# Binder design against a halobacterial Tfx C-terminal domain protein

The target is the DNA binding protein Tfx C-terminal domain-containing protein from Halobacteria.

Target sequence: MSRANVSSVEASARDNVERAKETVAFAEALSAPVRVEIPAGTDLYDAPQRVYDACDEAGVKVSQTAPDLMKTIGERAGDAVYGREVRERLLVTVAADGRIRVR

Starting minibinder: MSLVEVLDERRPDFPDYNRDLYLLFEYAKYLDRKINRGEYERTREGLEHAAESYYEIYDELSEEEKEKLKEEMELLREYIYRLFEKIDEKERQQ

In silico complex, binder last:
């Protein structure tokens, strides 16, 4: 097998791994045991408590710190914020292993 | 000068300002305001999560970062502990 052929195979394999990671992440978000809506108008500093309350009730341990939650949710609320108010309804999902996704 | 005032006054001047510590401090201040409004049960749960966050941040710091941020970490830890005491005092006064 030539060097060019090996390089092409490696690049294709790497692309397939990245696609698989994206598919797994999407499927996990759809099947997450905890789903928390963050309404428009919510104070960003209240958002971690909403997530923690839902997870505590469901028996799921969140794997991220309160600052991590604020950063992840705040990035999603990003350019629409003129303070710390969430300007659009967000969906936070928490997987069984405690990983979160924000849509 | 209160602990909150010390932390607020010194944040811009700290050469190794850590965003996780800043956000945790802001979260603790938010919880402090909820204590003042009489929201004890949910706020105590929030404080437990804040304390857990503190130790996770500490565990994630390198030894160099721990030395550089020692003063900030100690002040923040003391503030969080004082908020637990504050809730207990307020509940006893009900």
């Amino acid at each position: 097998m030539s060097r060019a052929n090996v390089s092409s195979v490696e690049a294709s394999a790497r692309d397939n791994v990245e696609r698989a990671k994206e598919t797994v992440a999407f499927a996990e978000a759809l099947s997450a045991p905890v789903r928390v809506e963050i309404p428009a108008g919510t104070d960003l500093y209240d958002a971690p408590q909403r997530v923690y309350d839902a997870c505590d009730e469901a028996g799921v341990k969140v794997s991220q710190t309160a600052p991590d939650l604020m950063k992840t949710i705040g990035e999603r609320a990003g350019d629409a914020v003129y303070g710390r108010e969430v300007r659009e309804r967000l969906l936070v999902t928490v997987a069984a292993d405690g990983r979160i996704r924000v849509r | 000068m209160s602990l909150v005032e010390v932390l607020d006054e010194r944040r811009p001047d700290f050469p190794d300002y850590n965003r996780d510590l800043y956000l945790l401090f802001e979260y603790a201040k938010y919880l402090d305001r909820k204590i003042n409004r009489g929201e004890y049960e949910r706020t105590r749960e929030g404080l437990e999560h804040a304390a857990e966050s503190y130790y996770e941040i500490y565990d994630e710091l390198s030894e160099e970062e721990k030395e550089k941020l020692k003063e900030e970490m100690e002040l923040l830890r003391e503030y969080i502990y004082r908020l637990f005491e504050k809730i207990d005092e307020k509940e006893r006064q009900q």

All structures and effects described here are computed predictions, and no binding has been measured.

## 1. R33F/R42Y

Binder R33 sits near the like-charged target R84, while binder R42 forms a salt bridge with target D53 and a backbone hydrogen bond with Q49. Applied to the starting design, R33F/R42Y is predicted to be highly detrimental to binding. No reliable pose emerges. Losing the D53 salt bridge may outweigh any relief from repulsion near R84.

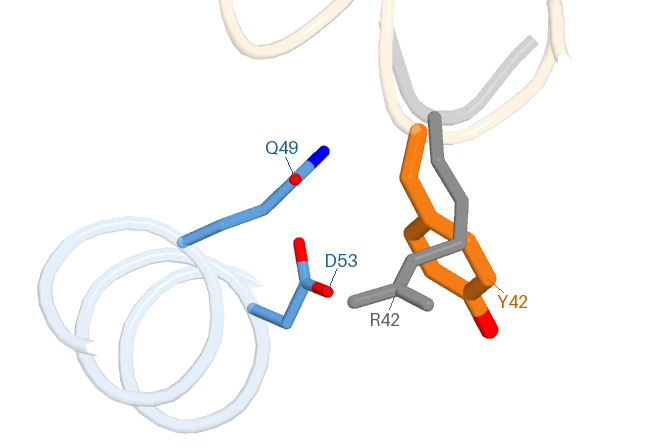
R42Y overlaid on the earlier pose near target Q49 and D53, with the old side chain gray, the new one orange and target residues blue. Each close-up shows one of several predicted models, with close polar atoms joined by dashes; the text follows the consensus of the predictions, so the two can differ.

## 2. P12E/E60R

Neither P12 in binder helix 1 nor E60 in helix 3 holds a steady target contact. Predicted binding strength for P12E/E60R is higher, and it becomes the working design. R60 forms a salt bridge with target D68, which probably outweighs its proximity to the positive K71. E12 stays out of contact, though its contribution cannot be separated.

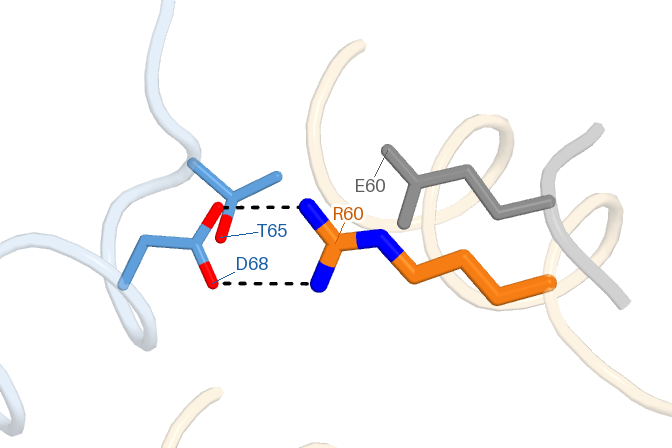
E60R with target T65 and D68.

## 3. R42Y/E52Y

In the working design, R42 pairs with target D53 and D56 and hydrogen-bonds to Q49, while E52 pairs with target K61. Once R42Y/E52Y is made, the binder is expected to grip far more loosely. Its placement becomes uncertain. Neutral tyrosines cannot replace these salt bridges, and R42Y is shared with variant 1, which casts suspicion on that mutation.

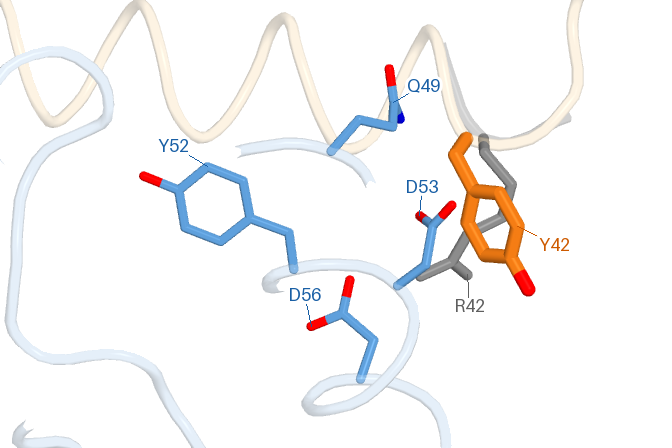
R42Y overlaid on the earlier pose with target Q49, Y52, D53 and D56.

## 4. L23Q/Y30A

On binder helix 2, L23 rests against target P67, M70 and K71, and Y30 touches Y45 and hydrogen-bonds to D46. The L23Q/Y30A variant is predicted to associate less readily than the working design. Q23 loses K71 and A30 loses D46, although binder Y27 gains target Y52. Reduced nonpolar packing and the missing hydrogen bond could both contribute.

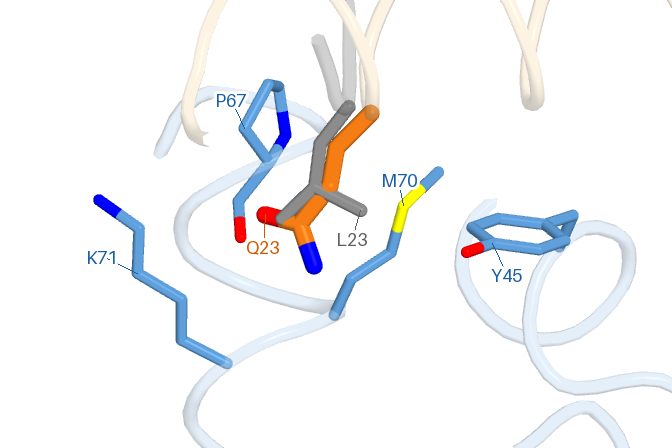
L23Q with target Y45, P67, M70 and K71.

## 5. Y30F/S53E/R60K

Binder Y30 hydrogen-bonds to target D46, S53 lies against T65 and bonds to the A66 backbone, and R60 pairs with D68. Together, Y30F/S53E/R60K is predicted to harm binding severely. The model cannot place this binder reliably. Lysine keeps the charge, but phenylalanine lacks the hydroxyl, and glutamate is probably a poor substitute for a small hydrogen-bond donor beside the target backbone.

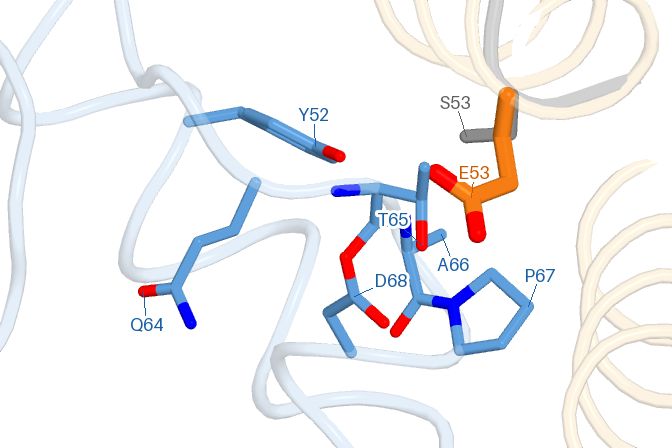
S53E overlaid on the earlier pose with target Y52 and Q64 through D68.

## 6. D20G/Y27R

Binder D20 pairs with target K71 but sits near the acidic D68, and Y27 covers P48, A66 and M70. Computed binding strength for D20G/Y27R is far below that of the working design. No dependable pose is found. Arginine brings charge to a nonpolar patch, while glycine removes a salt bridge and may loosen helix 2.

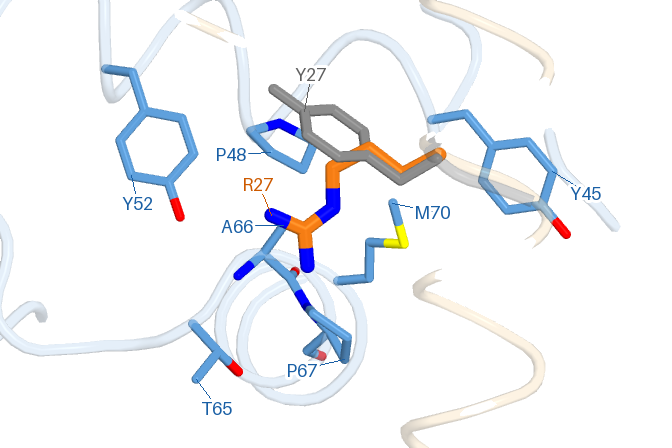
Y27R overlaid on the earlier pose with target residues including P48, A66 and M70.

## 7. R19E/Y30H

Binder R19 leans against target K71, and Y30 contacts Y45 and D46. With R19E/Y30H, the binder is expected to grip more tightly, and both mutations enter the working design. H30 preserves the ring contacts and the D46 hydrogen bond, while E19 only brushes K71 and Y82. Binder K34 gains a salt bridge with D46, and L23 reaches V81. Removing a positive charge beside K71 may help, as may the smaller ring.

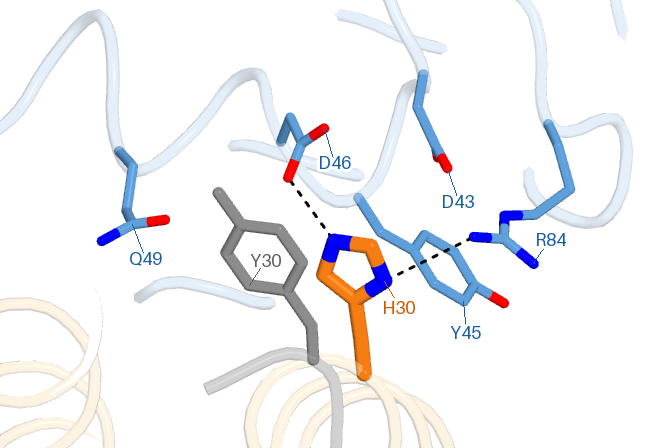
Y30H with target D43, Y45, D46, Q49 and R84.

## 8. L23M/L24Y

Binder L23 now touches target P67, M70, K71 and V81, and L24 touches P67. The L23M/L24Y variant is modelled to associate less readily. M23 retains only P67 and M70, Y24 adds no new partner, and binder Y22 loses target Y82. Both replacements offer nonpolar surface, so side-chain shape probably matters here too.

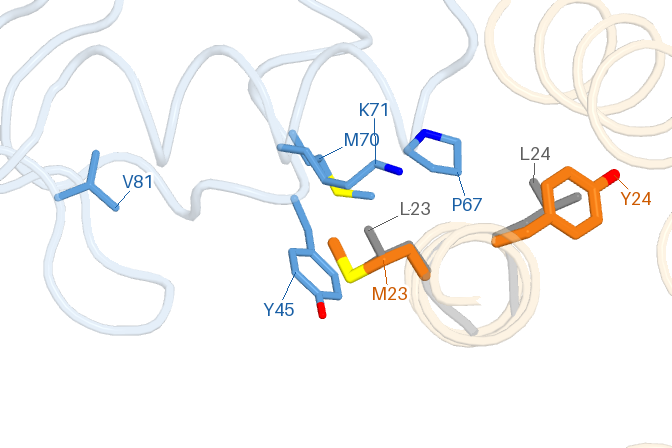
L23M/L24Y with target Y45, P67, M70, K71 and V81.

## 9. K29I/E56V/E91M

Binder E56 lies against target T65, while K29 and E91 have no steady target partners. Applied to the working design, K29I/E56V/E91M is predicted to benefit binding, and all three are carried forward. V56 keeps T65 and may suit its methyl group better, while I29 and M91 stay off the target. The contacts explain little, since binder Y22 and L23 lose target Y82 and V81, and H49 loses its hydrogen bond to target D56.

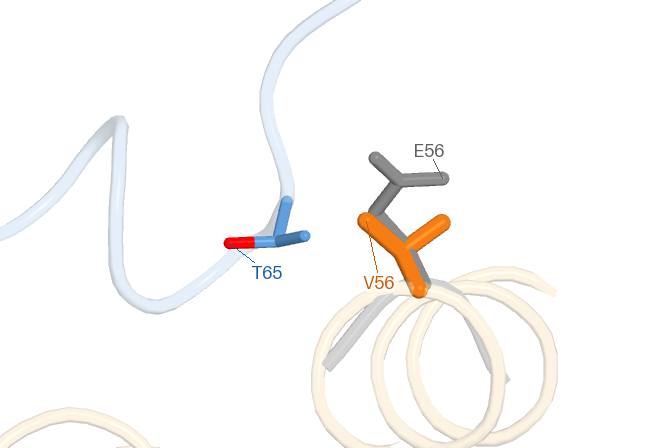
E56V with target T65.

## 10. R10D/R42Y/S53V

Binder R10 has no steady target contact, R42 pairs with target D53, and S53 touches T65 and bonds to the A66 backbone. Predicted binding strength for R10D/R42Y/S53V is much lower. The complex has no trustworthy arrangement. The arginine charge and serine hydroxyl disappear together, and either loss could be responsible.

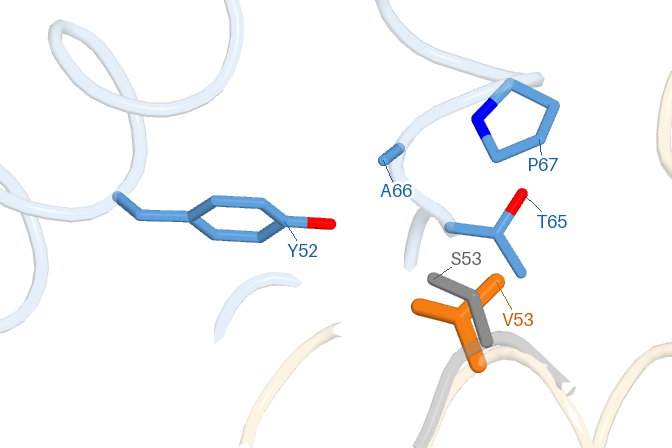
S53V overlaid on the earlier pose with target Y52, T65, A66 and P67.

## 11. V6L/R10Y

V6 and R10 lie in binder helix 1, without steady target contacts. After V6L/R10Y, the binder is expected to grip about as tightly as the working design, which stays unchanged. Neither new residue engages the target. Binder Y22 and L23 regain target Y82 and V81, suggesting that these contacts count for little.

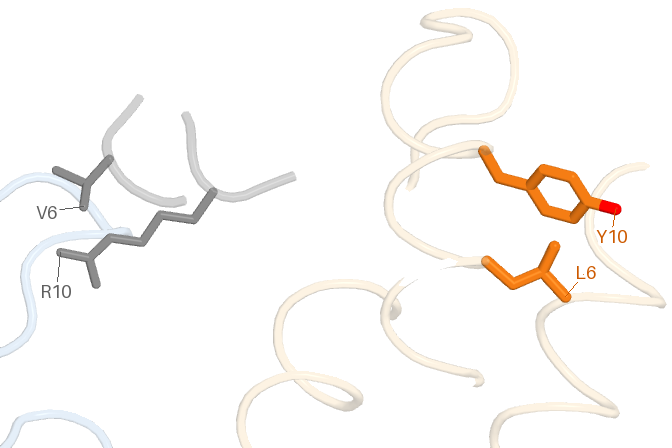
V6L/R10Y with the old binder overlaid on the new pose and no target residue close enough to draw.

## 12. L24M/Y27R/S53A

Binder L24 touches target P67, Y27 covers P48, A66 and M70, and S53 meets T65 and A66. The L24M/Y27R/S53A variant is predicted to associate far less readily. It adopts a different pose, with none of the new residues in steady contact. Arginine again seems ill-suited to the nonpolar patch. Alanine is small, so any cost at position 53 more likely reflects the missing hydroxyl than crowding.

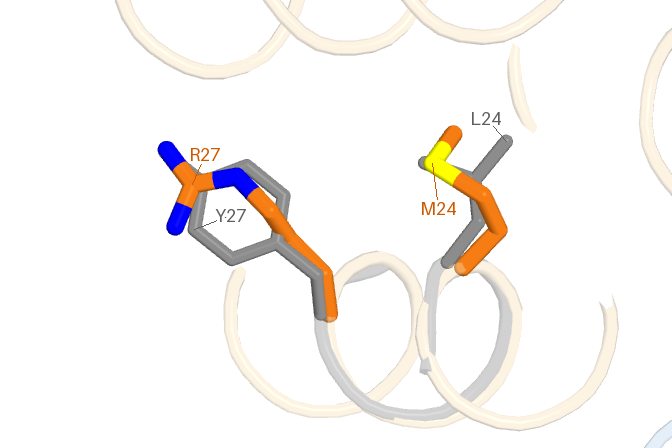
Y27R and L24M with the old binder overlaid on the new pose and no target residue close enough to draw.

## 13. R10N/L23E/E52D

Binder L23 rests against target P67 and K71, E52 grazes K61, and R10 has no steady partner. The combination R10N/L23E/E52D is predicted to be detrimental to binding. E23 keeps P67 and hydrogen-bonds to Y45, but loses K71, as does the salt bridge from binder D20. N10 and D52 make no steady contact. Every replacement of L23 has lost K71, suggesting that leucine fits this spot particularly well.

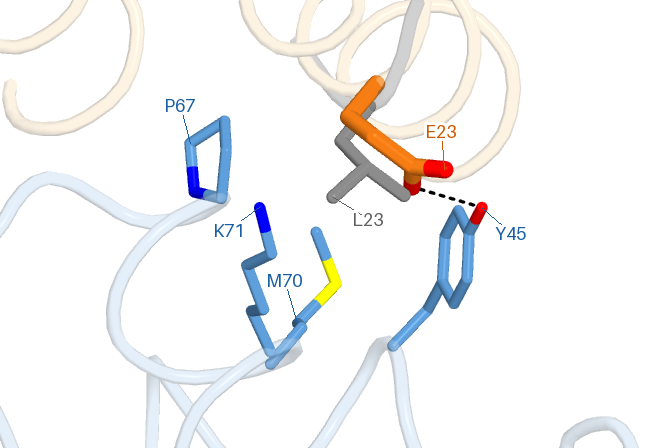
L23E with target Y45, P67, M70 and K71.

## 14. E9L/D20L/E52D

Binder D20 sits between attraction to target K71 and repulsion from D68, E52 grazes K61, and E9 is out of contact. Computed binding strength for E9L/D20L/E52D is higher, making it the working design. L20 settles against P67 and D68, plausibly trading charge conflict for packing, while L9 and D52 stay clear. Binder E45 gains a hydrogen bond to Q49, although Y27 loses P48 and E19 approaches the like-charged E75. E52D also appears in variant 13, so it is unlikely to explain both outcomes.

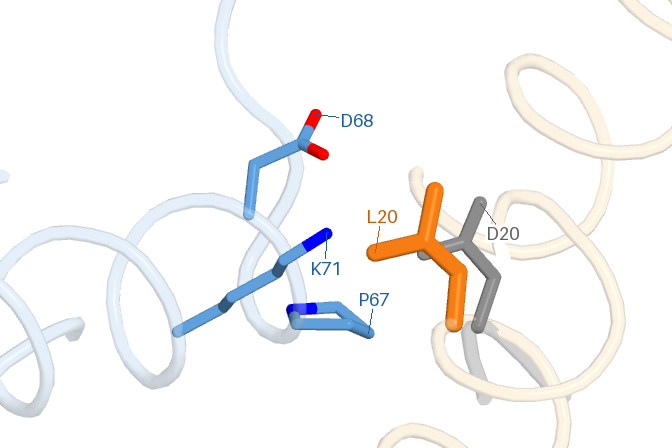
D20L with target P67, D68 and K71.

## 15. V6L/P15K/L75P

V6, P15 and L75 sit in binder helices 1, 2 and 4, none steadily touching the target. Once V6L/P15K/L75P is made, the modelled grip is far looser. The pose shifts, with the new residues still out of contact. V6L is tolerated in variant 11, so a likelier cause is proline disrupting helix 4, though P15K may also alter the fold.

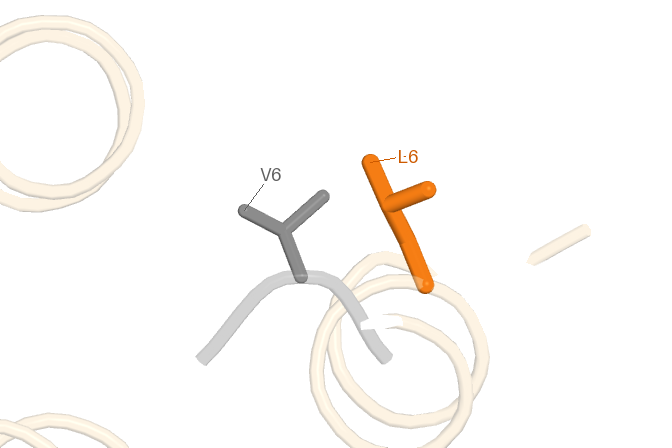
V6L with the old binder overlaid on the new pose and no target residue close enough to draw.

## 16. F25Y/D88E

Neither F25 in binder helix 2 nor D88 in helix 4 steadily contacts the target. The F25Y/D88E variant is predicted to associate about as readily as the working design and is not carried forward. Both conservative replacements remain off the interface. Binder E19 no longer sits near target E75, with no evident benefit.

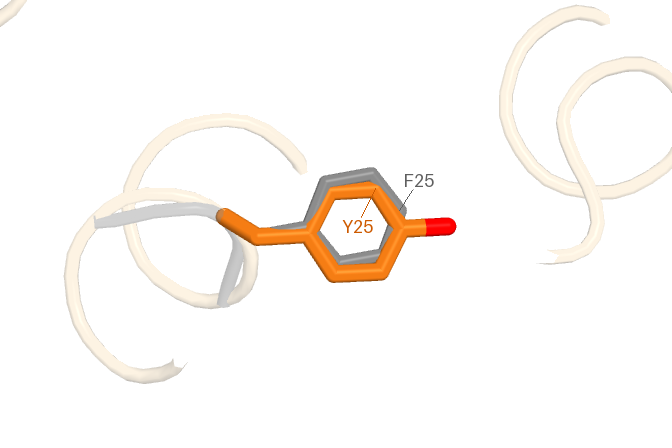
F25Y with no target residue close enough to draw.

## 17. E26I/Y27M/K34Y

Along binder helix 2, E26 touches target Y45, Y27 covers A66 and M70, and K34 pairs with D46. Applied together, E26I/Y27M/K34Y is predicted to be very damaging to binding. No credible pose results. Methionine may be unable to replace the flat ring of Y27, but the lost D46 salt bridge or E26I could also be responsible.

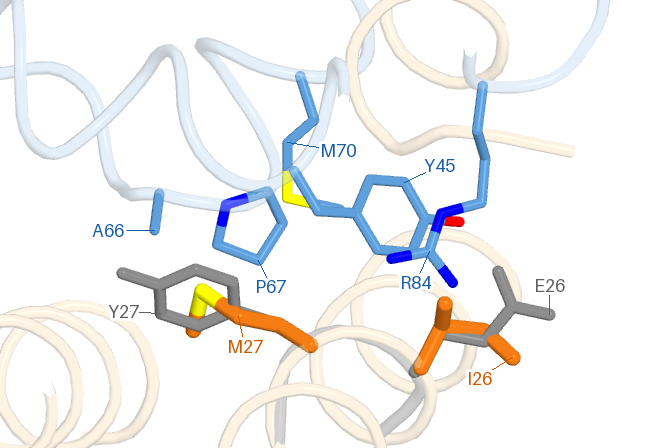
Y27M and E26I overlaid on the earlier pose with target Y45, A66, P67, M70 and R84.

## 18. D32Y/R42E

Binder D32 has no steady target contact, while R42 pairs with target D53. Predicted binding strength for D32Y/R42E is far lower than for the working design. The binder's position is left unresolved. Glutamate would face D53 with a like charge, consistent with the need for a positive residue suggested by the R42Y variants.

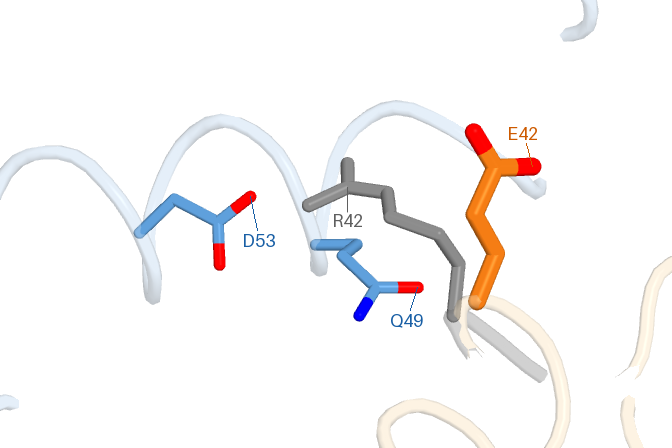
R42E overlaid on the earlier pose with target Q49 and D53.

## The final design and what the target favors

Variant 14 is the best overall, with a confidently modelled interface and far better predicted binding than the start. It carries E9L/P12E/R19E/D20L/K29I/Y30H/E52D/E56V/E60R/E91M.

Final sequence: MSLVEVLDLRREDFPDYNELLYLLFEYAIHLDRKINRGEYERTREGLEHAADSYYVIYDRLSEEEKEKLKEEMELLREYIYRLFEKIDEKMRQQ

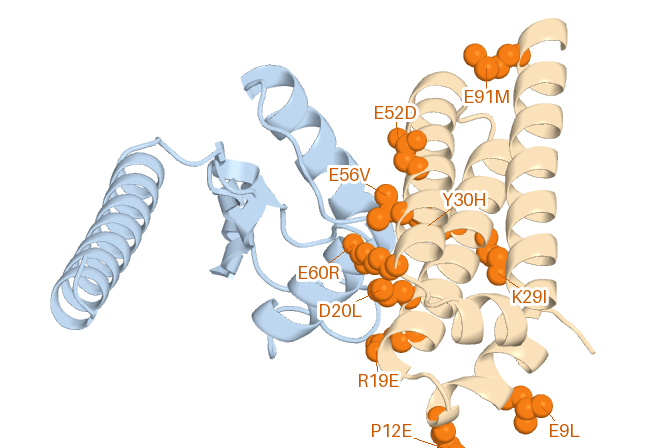
The final complex, with the target pale blue, the binder pale orange and side chains that differ from the start as orange spheres.

Mutations always come in groups, so preferences at single positions remain inferences. The predictions favor nonpolar coverage of the target's A66, P67 and M70 patch, supplied by binder L20, L23, L24, I57 and the aromatic Y27. Beside it, they favor V56 against target T65 and a small hydrogen-bond donor, S53, at the A66 backbone. Binder E26 and H30 rest against target Y45, and H49 against Y52.

Around this patch, the predictions favor complementary charges: binder R42 for target D53, R60 for D68, K34 for D46 and E19 for K71. Position 30 suits a hydrogen-bonding ring, with histidine reaching both D46 and R84 in the final model.

They disfavor removing or reversing the charge at binder position 42, replacing L23 or Y27, losing the S53 hydroxyl, and placing proline within helix 4.